The surface covered by this nanobody (VHH) lay on a bacterial phosphoribosyltransferase domain-containing protein. It spanned strands, helices and neighboring loops, and mixed aromatic and aliphatic side chains with charged and polar ones.

Target sequence: MKGKGKICRIDDWDKPEAVKCKSWSHQERLCDLKEKVSLHKKGDIYYISQFARSKTGTSFSEIKQSEELASFFAERACEFLHRFIVGGYEGWCIVNTPRRRHYEGFHFATSICAKIAGAVKIPFYENAIQCLTKDRLNPEFFLLRPIREKKIIVYDDILTTGSTLLATYELLKDSEQLLFLVGINNH

Starting binder sequence: QWQLVESGGGLVQAGGSLRLSCTASGFTFSNYDMGWYRQTAGNEREWVAFIFRGGIPFYADSVEGRFTISRDNAKNTVYLQMNSLKPEDTAVYYCAATTSPKFSEDDFDYWGQGTPVTVSS

Folding the sequences together gives this model.
């Protein structure tokens, strides 16, 4: 199969309501997030995205500060996972992709992962995957601790280049199942 | 010995419909994700539709809204209902199966032999 970028689309992409986010400043911008579960390919990896973003939307930094959007992303992810994972969640866990910087307080991706893990009752290996380098295009990842489960949900909140997924795949490719789930596909 | 056998292909006029079937044997069908691919002479195989073992379907942009993939685990069969057919849908259609947990394109375990579909204008 030789698809580039998107392999498929939800057949009614104009049906999901856009999710509006607040923009900062007097120059208000709306973040149009359309719920559109889509299957994509990057290299030899397939990943599933939850939302499409309008090109005129609010900056990703403003999206990433919203606890309300994190709860919404988690709820929608759980809805998808209940339909996708056959036979229940035994043997599954969830991991987030590496944070590029340490933050105190709220972090969008880990908040989403924690909410998913709590709702479907699976372990969350928070920040277990770390990046060795600052190179966004060719990151090298390692595990801080072993992941015991053989079926792993890898969650990334916003996908831009896909290099995070490729580096995560190289790290975790010996697992029994590896599901890449992305909040917003901006690739 | 495993087997994937496609059927239901043929000649149809543009605007018409066909239903392809792919029947599996020799492996536990319910543990497999299933896909449909197509190929025209001189070109690489093109992905058409995919259905996960839990029943969630995905479609290529070129067929979305016109084609429907489904599966019947009791009959070990995956179907492709093709509606509003166009001449450019003319191809040999293949089904494929994978148990790969990594969603890698190269991890398809089994391929069928193909069923030809011709859509006349």
């Amino acid at each position: 199969m030789k698809g580039k970028g998107k392999i498929c689309r939800i057949d009614d992409w104009d049906k999901p309501e856009a999710v509006k986010c607040k923009s900062w400043s007097h120059q208000e911008r709306l973040c149009d997030l359309k719920e559109k579960v889509s299957l994509h390919k990057k290299g030899d990896i397939y990943y599933i995205s939850q939302f499409a973003r309008s090109k005129t939307g609010t900056s990703f930094s403003e999206i990433k500060q919203s606890e309300e959007l994190a709860s919404f992303f988690a709820e929608r992810a759980c809805e998808f996972l209940h339909r996708f994972i056959v036979g229940g969640y035994e043997g599954w866990c969830i991991v987030n992709t590496p944070r590029r910087r340490h933050y105190e307080g709220f972090h969008f991706a880990t908040s989403i992962c924690a909410k998913i893990a709590g709702a479907v009752k699976i372990p969350f290996y928070e920040n277990a995957i770390q990046c060795l380098t600052k190179d966004r295009l060719n990151p090298e990842f390692f595990l801080l601790r072993p992941i015991r489960e053989k079926k792993i949900i890898v969650y990334d909140d916003i996908l831009t280049t896909g290099s995070t997924l490729l580096a995560t795949y190289e790290l975790l490719k010996d697992s029994e199942q590896l599901l890449f789930l992305v909040g917003i596909n901006n690739h | 010995q495993w087997q994937l056998v496609e059927s239901g292909g043929g000649l149809v006029q543009a605007g018409g419909s066909l239903r392809l079937s792919c029947t599996a044997s020799g492996f536990t069908f319910s543990n497999y994700d299933m896909g449909w691919y197509r190929q025209t002479a001189g070109n690489e195989r093109e992905w058409v539709a995919f259905i996960f073992r839990g029943g969630i379907p995905f479609y290529a942009d070129s067929v979305e809204g016109r084609f429907t993939i489904s599966r019947d685990n009791a009959k070990n069969t995956v179907y492709l209902q093709m509606n509003s057919l166009k001449p450019e849908d003319t191809a040999v259609y293949y089904c494929a199966a994978t148990t790969s947990p990594k969603f890698s394109e190269d991890d398809f375990d089994y391929w069928g032999q193909g069923t030809p579909v011709t859509v006349s204008s």

All structures and binding outcomes described here were computed predictions, not measurements. Residues were numbered sequentially along each chain, not by an antibody scheme. Each mutant was made from, and compared with, the best design so far, called the reference. The first reference was the starting binder, which had no reliable placement on the target.

## Mutant 1: Phe58→Ile

Here Phe58→Ile, in the binder's CDR2, was examined, and predicted binding was diminished. Neither version had a dependable pose, so contacts could not explain the difference. Phe58 stayed.

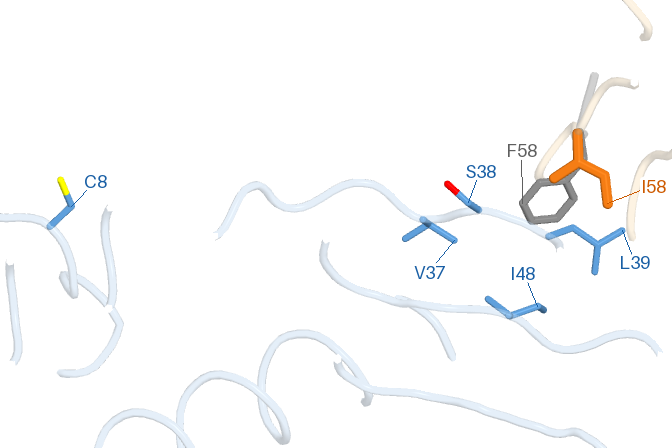
Phe58→Ile with target Val37, Ser38, Leu39 and Ile48, showing the old side chain in gray, the new one in orange and target residues in blue. Here and below, any dashes link polar atoms that lie close in one sampled model; the description keeps to bonds found in a majority of the models.

## Mutant 2: Pro101→Leu and Phe103→Leu

The mutant carrying Pro101→Leu and Phe103→Leu in CDR3 was expected to bind more tightly than the reference. A well-defined complex appeared. Binder Leu101 nestled against target Phe84, Trp92 and Gln177, and its backbone hydrogen-bonded to Gln177. Binder Leu103 rested on target Tyr46, and their backbones shared a hydrogen bond.

Leucine suits such aromatic neighbors, and replacing proline frees a backbone NH and loosens a loop's geometry. Either swap could have helped, and both entered the reference.

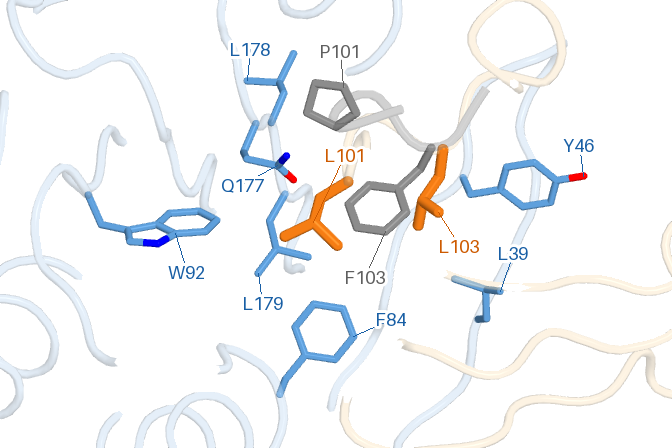
Pro101→Leu and Phe103→Leu with target Leu39, Tyr46, Phe84, Trp92 and Gln177.

## Mutant 3: Phe58→Met

Under Phe58→Met, modelled binding was far worse. The binder's ring had lain across target Val37, Ser38, Leu39, Ile48 and Phe80, and with methionine the binder could no longer be placed reliably. Methionine is also hydrophobic, so this patch probably needed the breadth and rigidity of a ring. The swap was dropped.

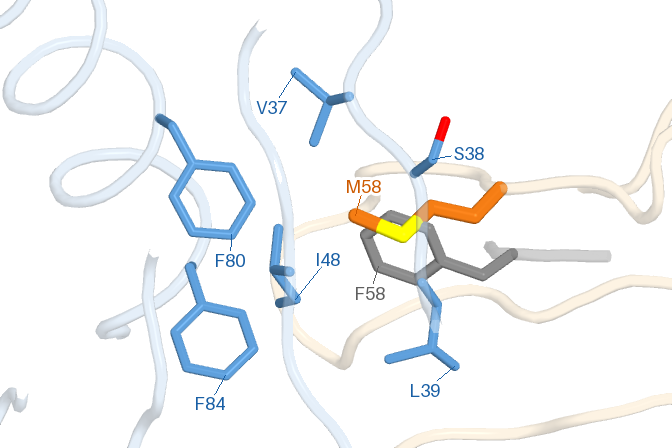
Phe58→Met with target Val37, Ser38, Leu39, Ile48 and Phe80.

## Mutant 4: Ile56→Asp and Ser104→Trp

For Ile56→Asp in CDR2 with Ser104→Trp in CDR3, the prediction was greatly weakened binding. Binder Ile56 had leaned on target Phe80, Arg83 and Phe84, and binder Ser104 on target Tyr169. The mutant had no trustworthy pose. Burying a carboxylate against phenylalanines is costly, and tryptophan may have been too bulky, but the two effects were not separated. Neither swap was kept.

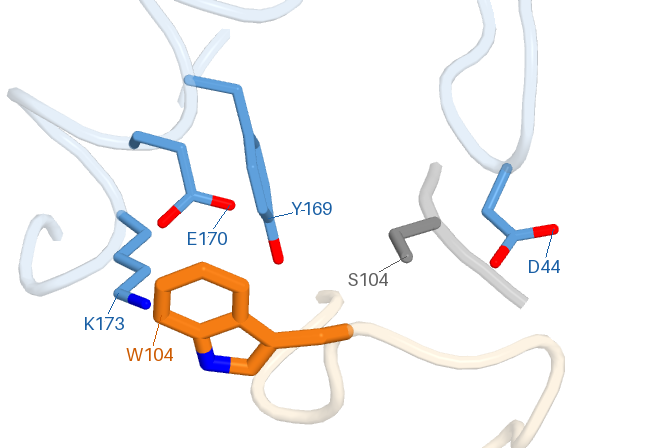
Ser104→Trp, laid onto the reference pose, with target Asp44, Tyr169, Glu170 and Lys173.

## Mutant 5: Phe52→Tyr and Arg53→Phe

Once Phe52→Tyr and Arg53→Phe were introduced into CDR2, the predicted interaction weakened sharply. Binder Phe52 had touched target Phe84, and binder Arg53 target Val86, but now the whole placement became uncertain. A hydroxyl in a nonpolar contact or a stiff ring replacing a flexible chain might have been responsible. The reference stood.

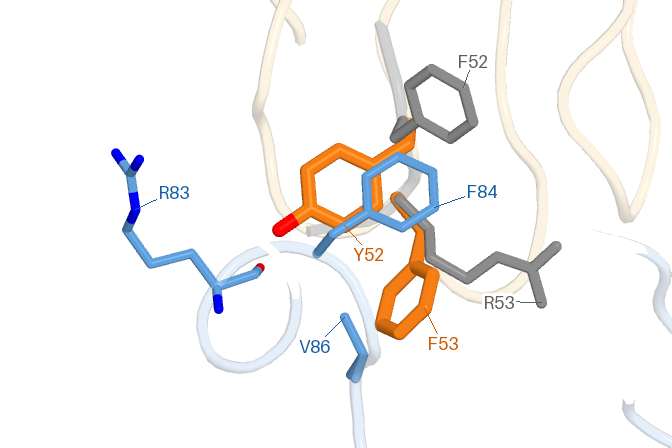
Phe52→Tyr and Arg53→Phe, laid onto the reference pose, with target Arg83, Phe84 and Val86.

## Mutant 6: Phe52→Tyr and Thr99→Ser

Next came Phe52→Tyr with Thr99→Ser in CDR3, which worsened computed binding. Binder Tyr52 still met target Phe84, but binder Phe58 lost touch with target Phe80. Binder Ser99 only grazed target Gln177, to which the threonine's backbone had hydrogen-bonded. Either loss could have mattered. Since a pose survived, tyrosine alone probably did not account for the previous collapse. Both swaps were discarded.

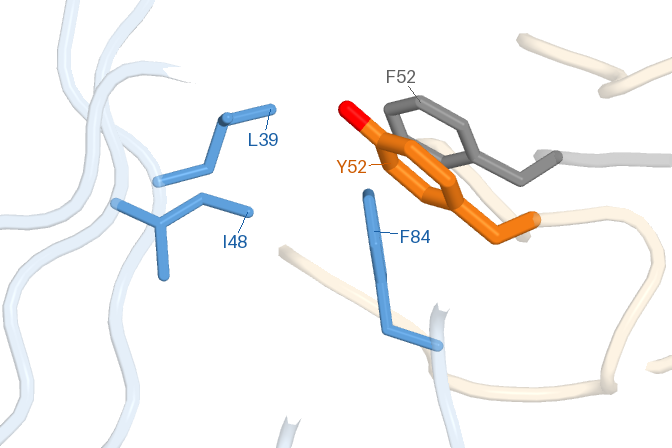
Phe52→Tyr with target Leu39, Ile48 and Phe84.

## Mutant 7: Ile56→Gly and Leu101→Phe

Ile56→Gly and Leu101→Phe were examined together, and predicted binding was reduced. Lacking a side chain, binder Gly56 gave up the packing against target Phe80, Arg83 and Phe84. Binder Phe101 kept target Phe84 and reached Leu179, but lost Trp92 and its hold on Gln177. Binder Ser100 gained a hydrogen bond to the backbone of target Glu176, and binder Lys102 met target Gln177, apparently without making up the difference. The pair was set aside.

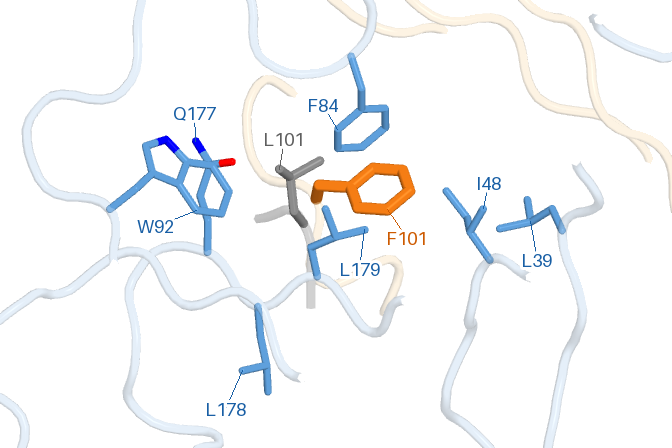
Leu101→Phe with target Phe84, Trp92, Gln177 and Leu179.

## Mutant 8: Leu101→Phe

With Leu101→Phe alone, the binder was expected to hold the target about as tightly as the reference did. The ring traded target Trp92 for Leu179 while keeping Phe84, Gln177 and the backbone hydrogen bond. This tolerance suggested that removing binder Ile56 had been the main cost in mutant 7. Leu101 was retained.

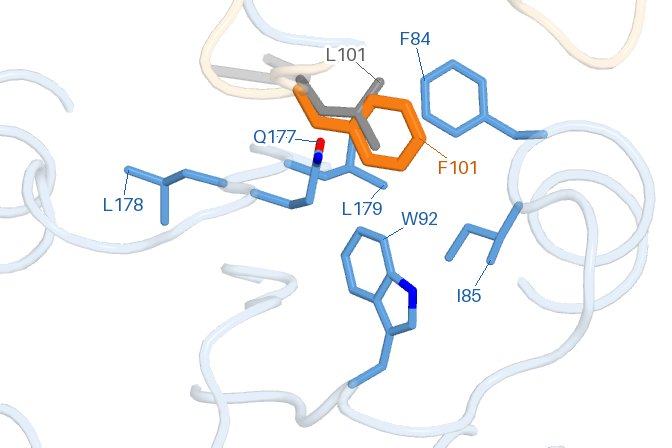
Leu101→Phe with target Phe84, Ile85, Trp92, Gln177 and Leu179.

## Mutant 9: Pro57→Thr

Under Pro57→Thr in CDR2, modelled binding was better. Neither residue made lasting contact with the target, so the contacts did not explain the gain. Releasing proline's backbone constraint may have let the flanking binder residues, Ile56 and Phe58, settle more comfortably. Thr57 was carried forward.

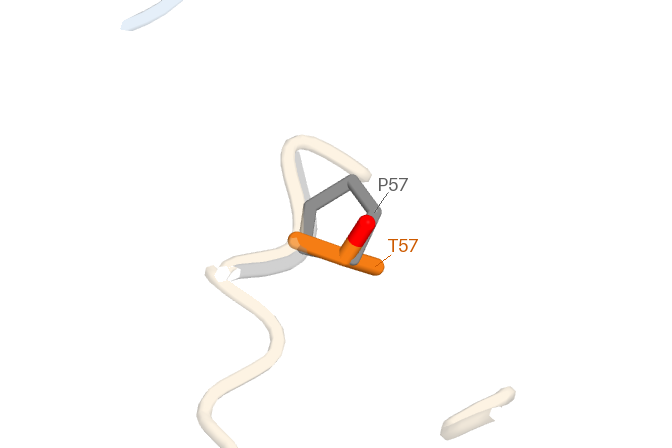
Pro57→Thr, with no target residue near enough to draw.

## Mutant 10: Ile56→Thr and Lys102→Gly

For Ile56→Thr with Lys102→Gly in CDR3, the computed call was weaker binding. The smaller, more polar Thr56 kept target Phe84 but lost Phe80 and Arg83. Binder Lys102 had hydrogen-bonded to the backbones of target Lys173 and Ser175 and lain along Leu178, whereas glycine merely brushed Leu178 and Phe180.

Binder Leu101 also lost its hydrogen bond to target Gln177, and binder Ser104 shifted from target Tyr169 to Asp44. A new salt bridge between binder Glu64 and target Lys36 seemed not to offset these losses. Both swaps were plausible causes, and neither was kept.

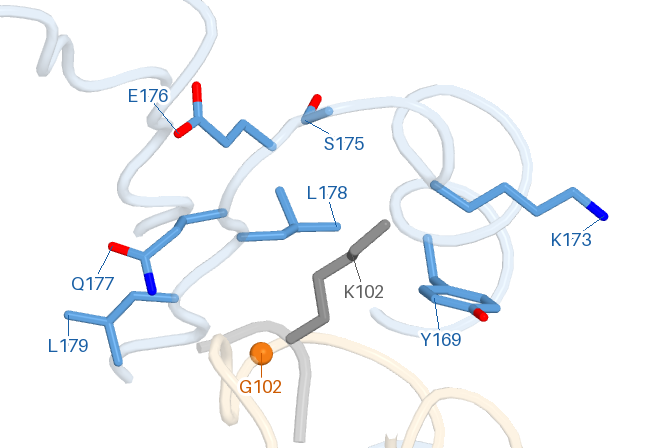
Lys102→Gly with target Lys173, Ser175, Gln177 and Leu178.

## Mutant 11: Thr99→Tyr and Leu101→Val

Once Thr99→Tyr and Leu101→Val were in place, the predicted interaction weakened. Binder Tyr99 added packing and a hydrogen bond with target Glu176, whose backbone also bonded to binder Ser100. Both swapped positions kept their backbone bonds to target Gln177, but binder Val101 exchanged target Trp92 for Leu179.

Phenylalanine had made that exchange at no evident cost, so losing Trp92 was an insufficient explanation. Valine may have filled the space less well, or tyrosine may have strained the loop. The reference was unchanged.

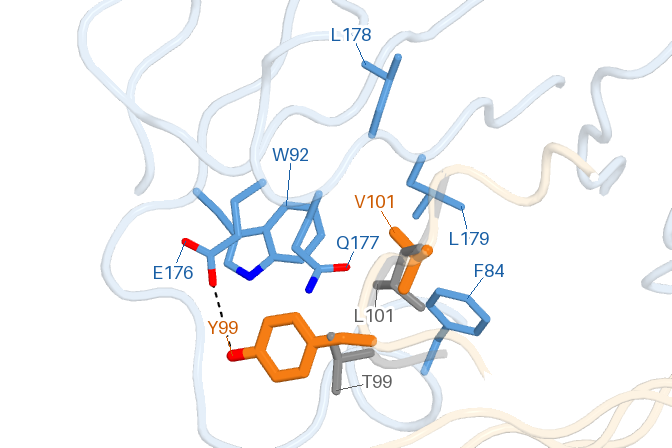
Thr99→Tyr and Leu101→Val with target Phe84, Trp92, Glu176, Gln177 and Leu179.

## Mutant 12: Arg53→Val and Asp109→Glu

Next came Arg53→Val in CDR2 with Asp109→Glu in CDR3, which improved computed binding. Binder Val53 only skimmed target Val86, where arginine had packed, and binder position 109 had no persistent contact before or after. Binder Ser104 eased off target Tyr169, and binder Asp106 no longer sat close to target Asp44. Relief of that repulsion between like charges may have helped, though it could not be assigned to either swap. Both joined the reference.

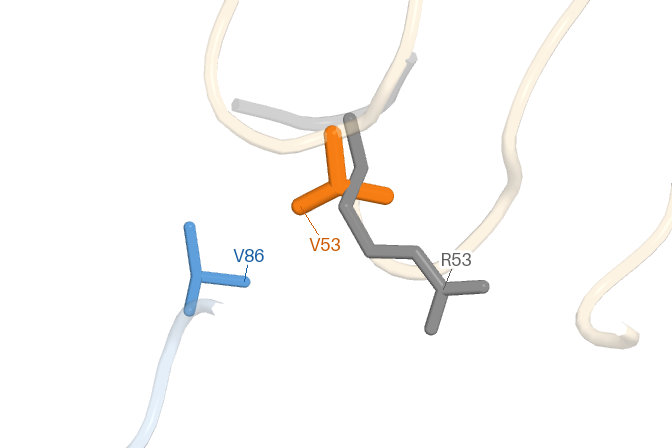
Arg53→Val with target Val86.

## Mutant 13: Phe58→Arg and Leu103→Phe

Here Phe58→Arg and Leu103→Phe were examined, and predicted binding was severely diminished. No dependable pose remained. Arginine brought a charge to the largely nonpolar patch around target Leu39, Ile48 and Phe80, while the second swap replaced the leucine on target Tyr46 with the bulkier starting residue. Mutant 3 suggested that losing binder Phe58 could have sufficed, although both swaps may have contributed. Both were rejected.

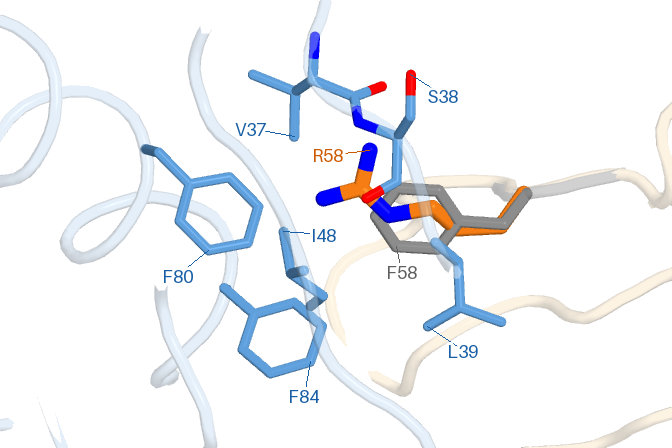
Phe58→Arg, laid onto the reference pose, with target Val37, Leu39, Ile48 and Phe80.

## Mutant 14: Ile56→Leu

The Ile56→Leu mutant was expected to bind more weakly than the reference. Leucine touched the same target residues, Phe80, Arg83 and Phe84, so no lost partner explained the result. Isoleucine branches closer to the backbone, and that shape perhaps fitted this helical surface more snugly. Ile56 stayed.

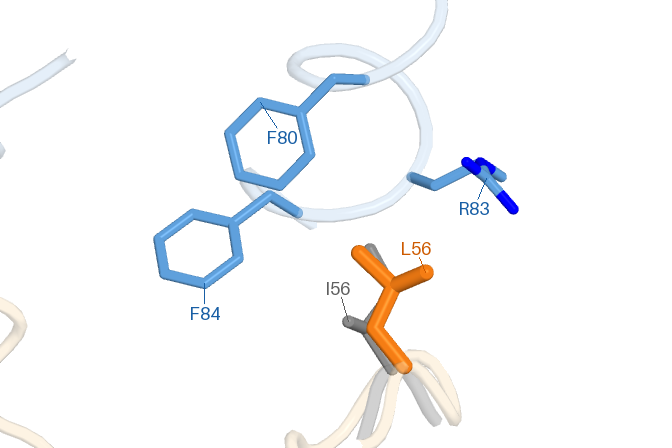
Ile56→Leu with target Phe80, Arg83 and Phe84.

## Mutant 15: Ser100→Ile

Under Ser100→Ile in CDR3, modelled binding was worse. Both residues made only glancing contact with target Glu176 and Gln177, so the added hydrophobic bulk found no new partner. Binder Lys102 meanwhile lost its packing against target Leu178, suggesting a disturbed loop. Ser100 was retained.

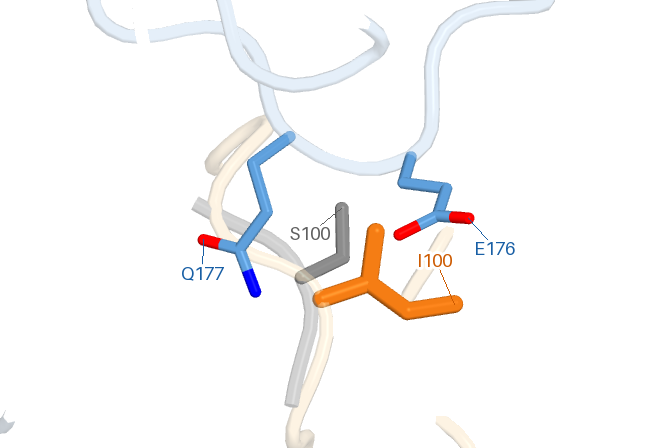
Ser100→Ile with target Glu176 and Gln177.

## Mutant 16: Ser104→Pro

For Ser104→Pro, the prediction was weakened binding. Serine had lightly brushed target Asp44, Tyr46 and Tyr169, and proline pressed against Asp44. Farther off, the binder's framework Trp47 lost target Tyr46, and binder Leu101 lost both target Trp92 and its hydrogen bond to Gln177. Proline's restricted backbone probably shifted CDR3. The swap was dropped.

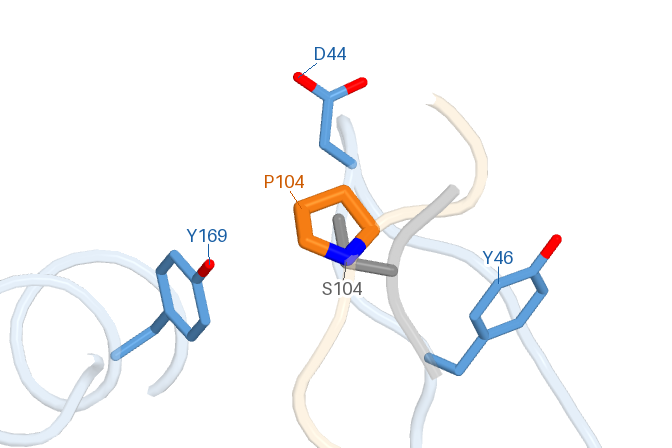
Ser104→Pro with target Asp44, Tyr46 and Tyr169.

## Mutant 17: Thr99→Arg

Once Thr99→Arg was introduced, the predicted interaction strengthened. Both residues hydrogen-bonded to target Gln177 through their backbone, leaving the gain unexplained by contacts. Longer-range attraction to target Glu176 was conceivable, but no salt bridge appeared. Arg99 entered the reference.

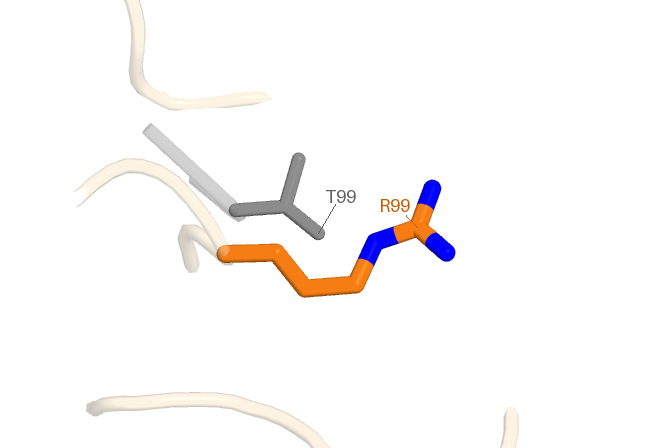
Thr99→Arg, with no target residue close enough to be shown.

## Mutant 18: Phe58→Ile and Ser104→Tyr

Next came Phe58→Ile with Ser104→Tyr, which greatly worsened computed binding. The binder lost its defined placement. Isoleucine presumably could not cover the patch from target Val37 to Phe80 as the ring had, and tyrosine may have crowded target Asp44 and Tyr46, which serine had only skimmed. Their shares were unresolved, and neither swap was kept.

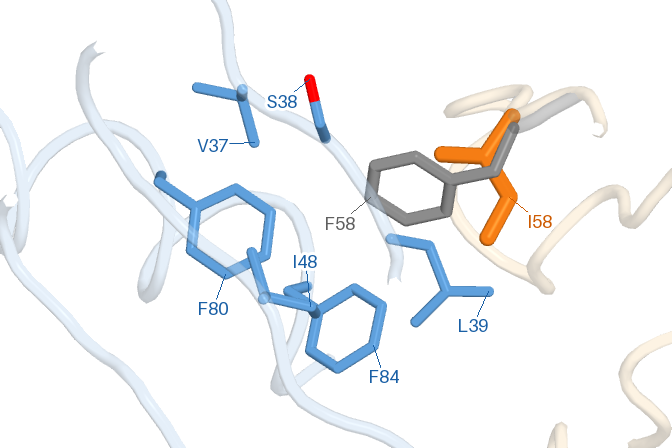
Phe58→Ile, laid onto the reference pose, with target Val37, Leu39, Ile48 and Phe80.

## The resulting design

Mutant 17 was the best design overall, with far better predicted binding than the start and a confidently modelled interface. It carried Arg53→Val, Pro57→Thr, Thr99→Arg, Pro101→Leu, Phe103→Leu and Asp109→Glu.

Final binder sequence: QWQLVESGGGLVQAGGSLRLSCTASGFTFSNYDMGWYRQTAGNEREWVAFIFVGGITFYADSVEGRFTISRDNAKNTVYLQMNSLKPEDTAVYYCAATRSLKLSEDDFEYWGQGTPVTVSS

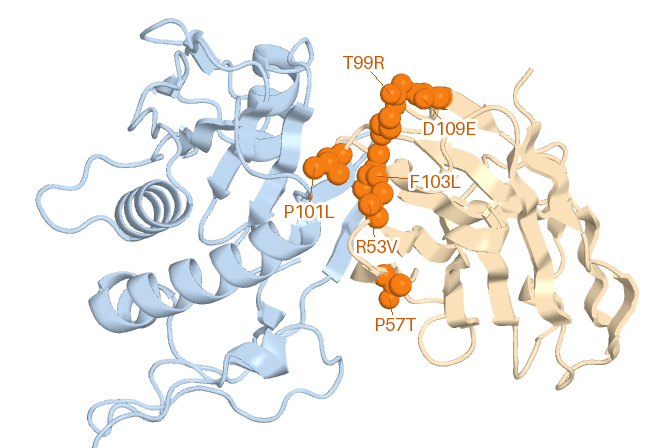
The whole final complex, with the target in pale blue, the binder in pale orange and side chains that differ from the start as orange spheres.

## What this target wanted

The predictions favored a closely fitted hydrophobic CDR2. Binder position 58 did best as phenylalanine, spanning target Val37, Ser38, Leu39, Ile48 and Phe80. Position 56 did best as isoleucine, against target Trp13, Phe80, Arg83 and Phe84, where even leucine fell short. Binder Phe52 and Val53 extended this surface to target Phe84 and Val86. The binder's Trp47 and Phe50 covered target Leu39 and Tyr46, and its Tyr37 hydrogen-bonded to target Tyr46, although these aromatics were never varied.

In CDR3, the predictions favored a sizeable hydrophobe at binder position 101, leucine or phenylalanine, against target Phe84, together with Leu103 against target Leu39 and Tyr46. The backbones of binder residues 99 and 101 bonded to target Gln177, and the long binder Lys102 reached the backbones of target Lys173 and Ser175. Binder Thr57 and Arg99 were also preferred, without adding contacts.

The predictions argued against replacing binder Phe58 or Ile56, and against isoleucine at 100 or proline at 104. Tyrosine at 52, glycine at 102 and large aromatics at 104 also looked risky, though they were tried only in pairs, as did an acidic side chain near target Asp44. Extra polar contacts did not rescue predicted binding in mutants that trimmed the central hydrophobic side chains.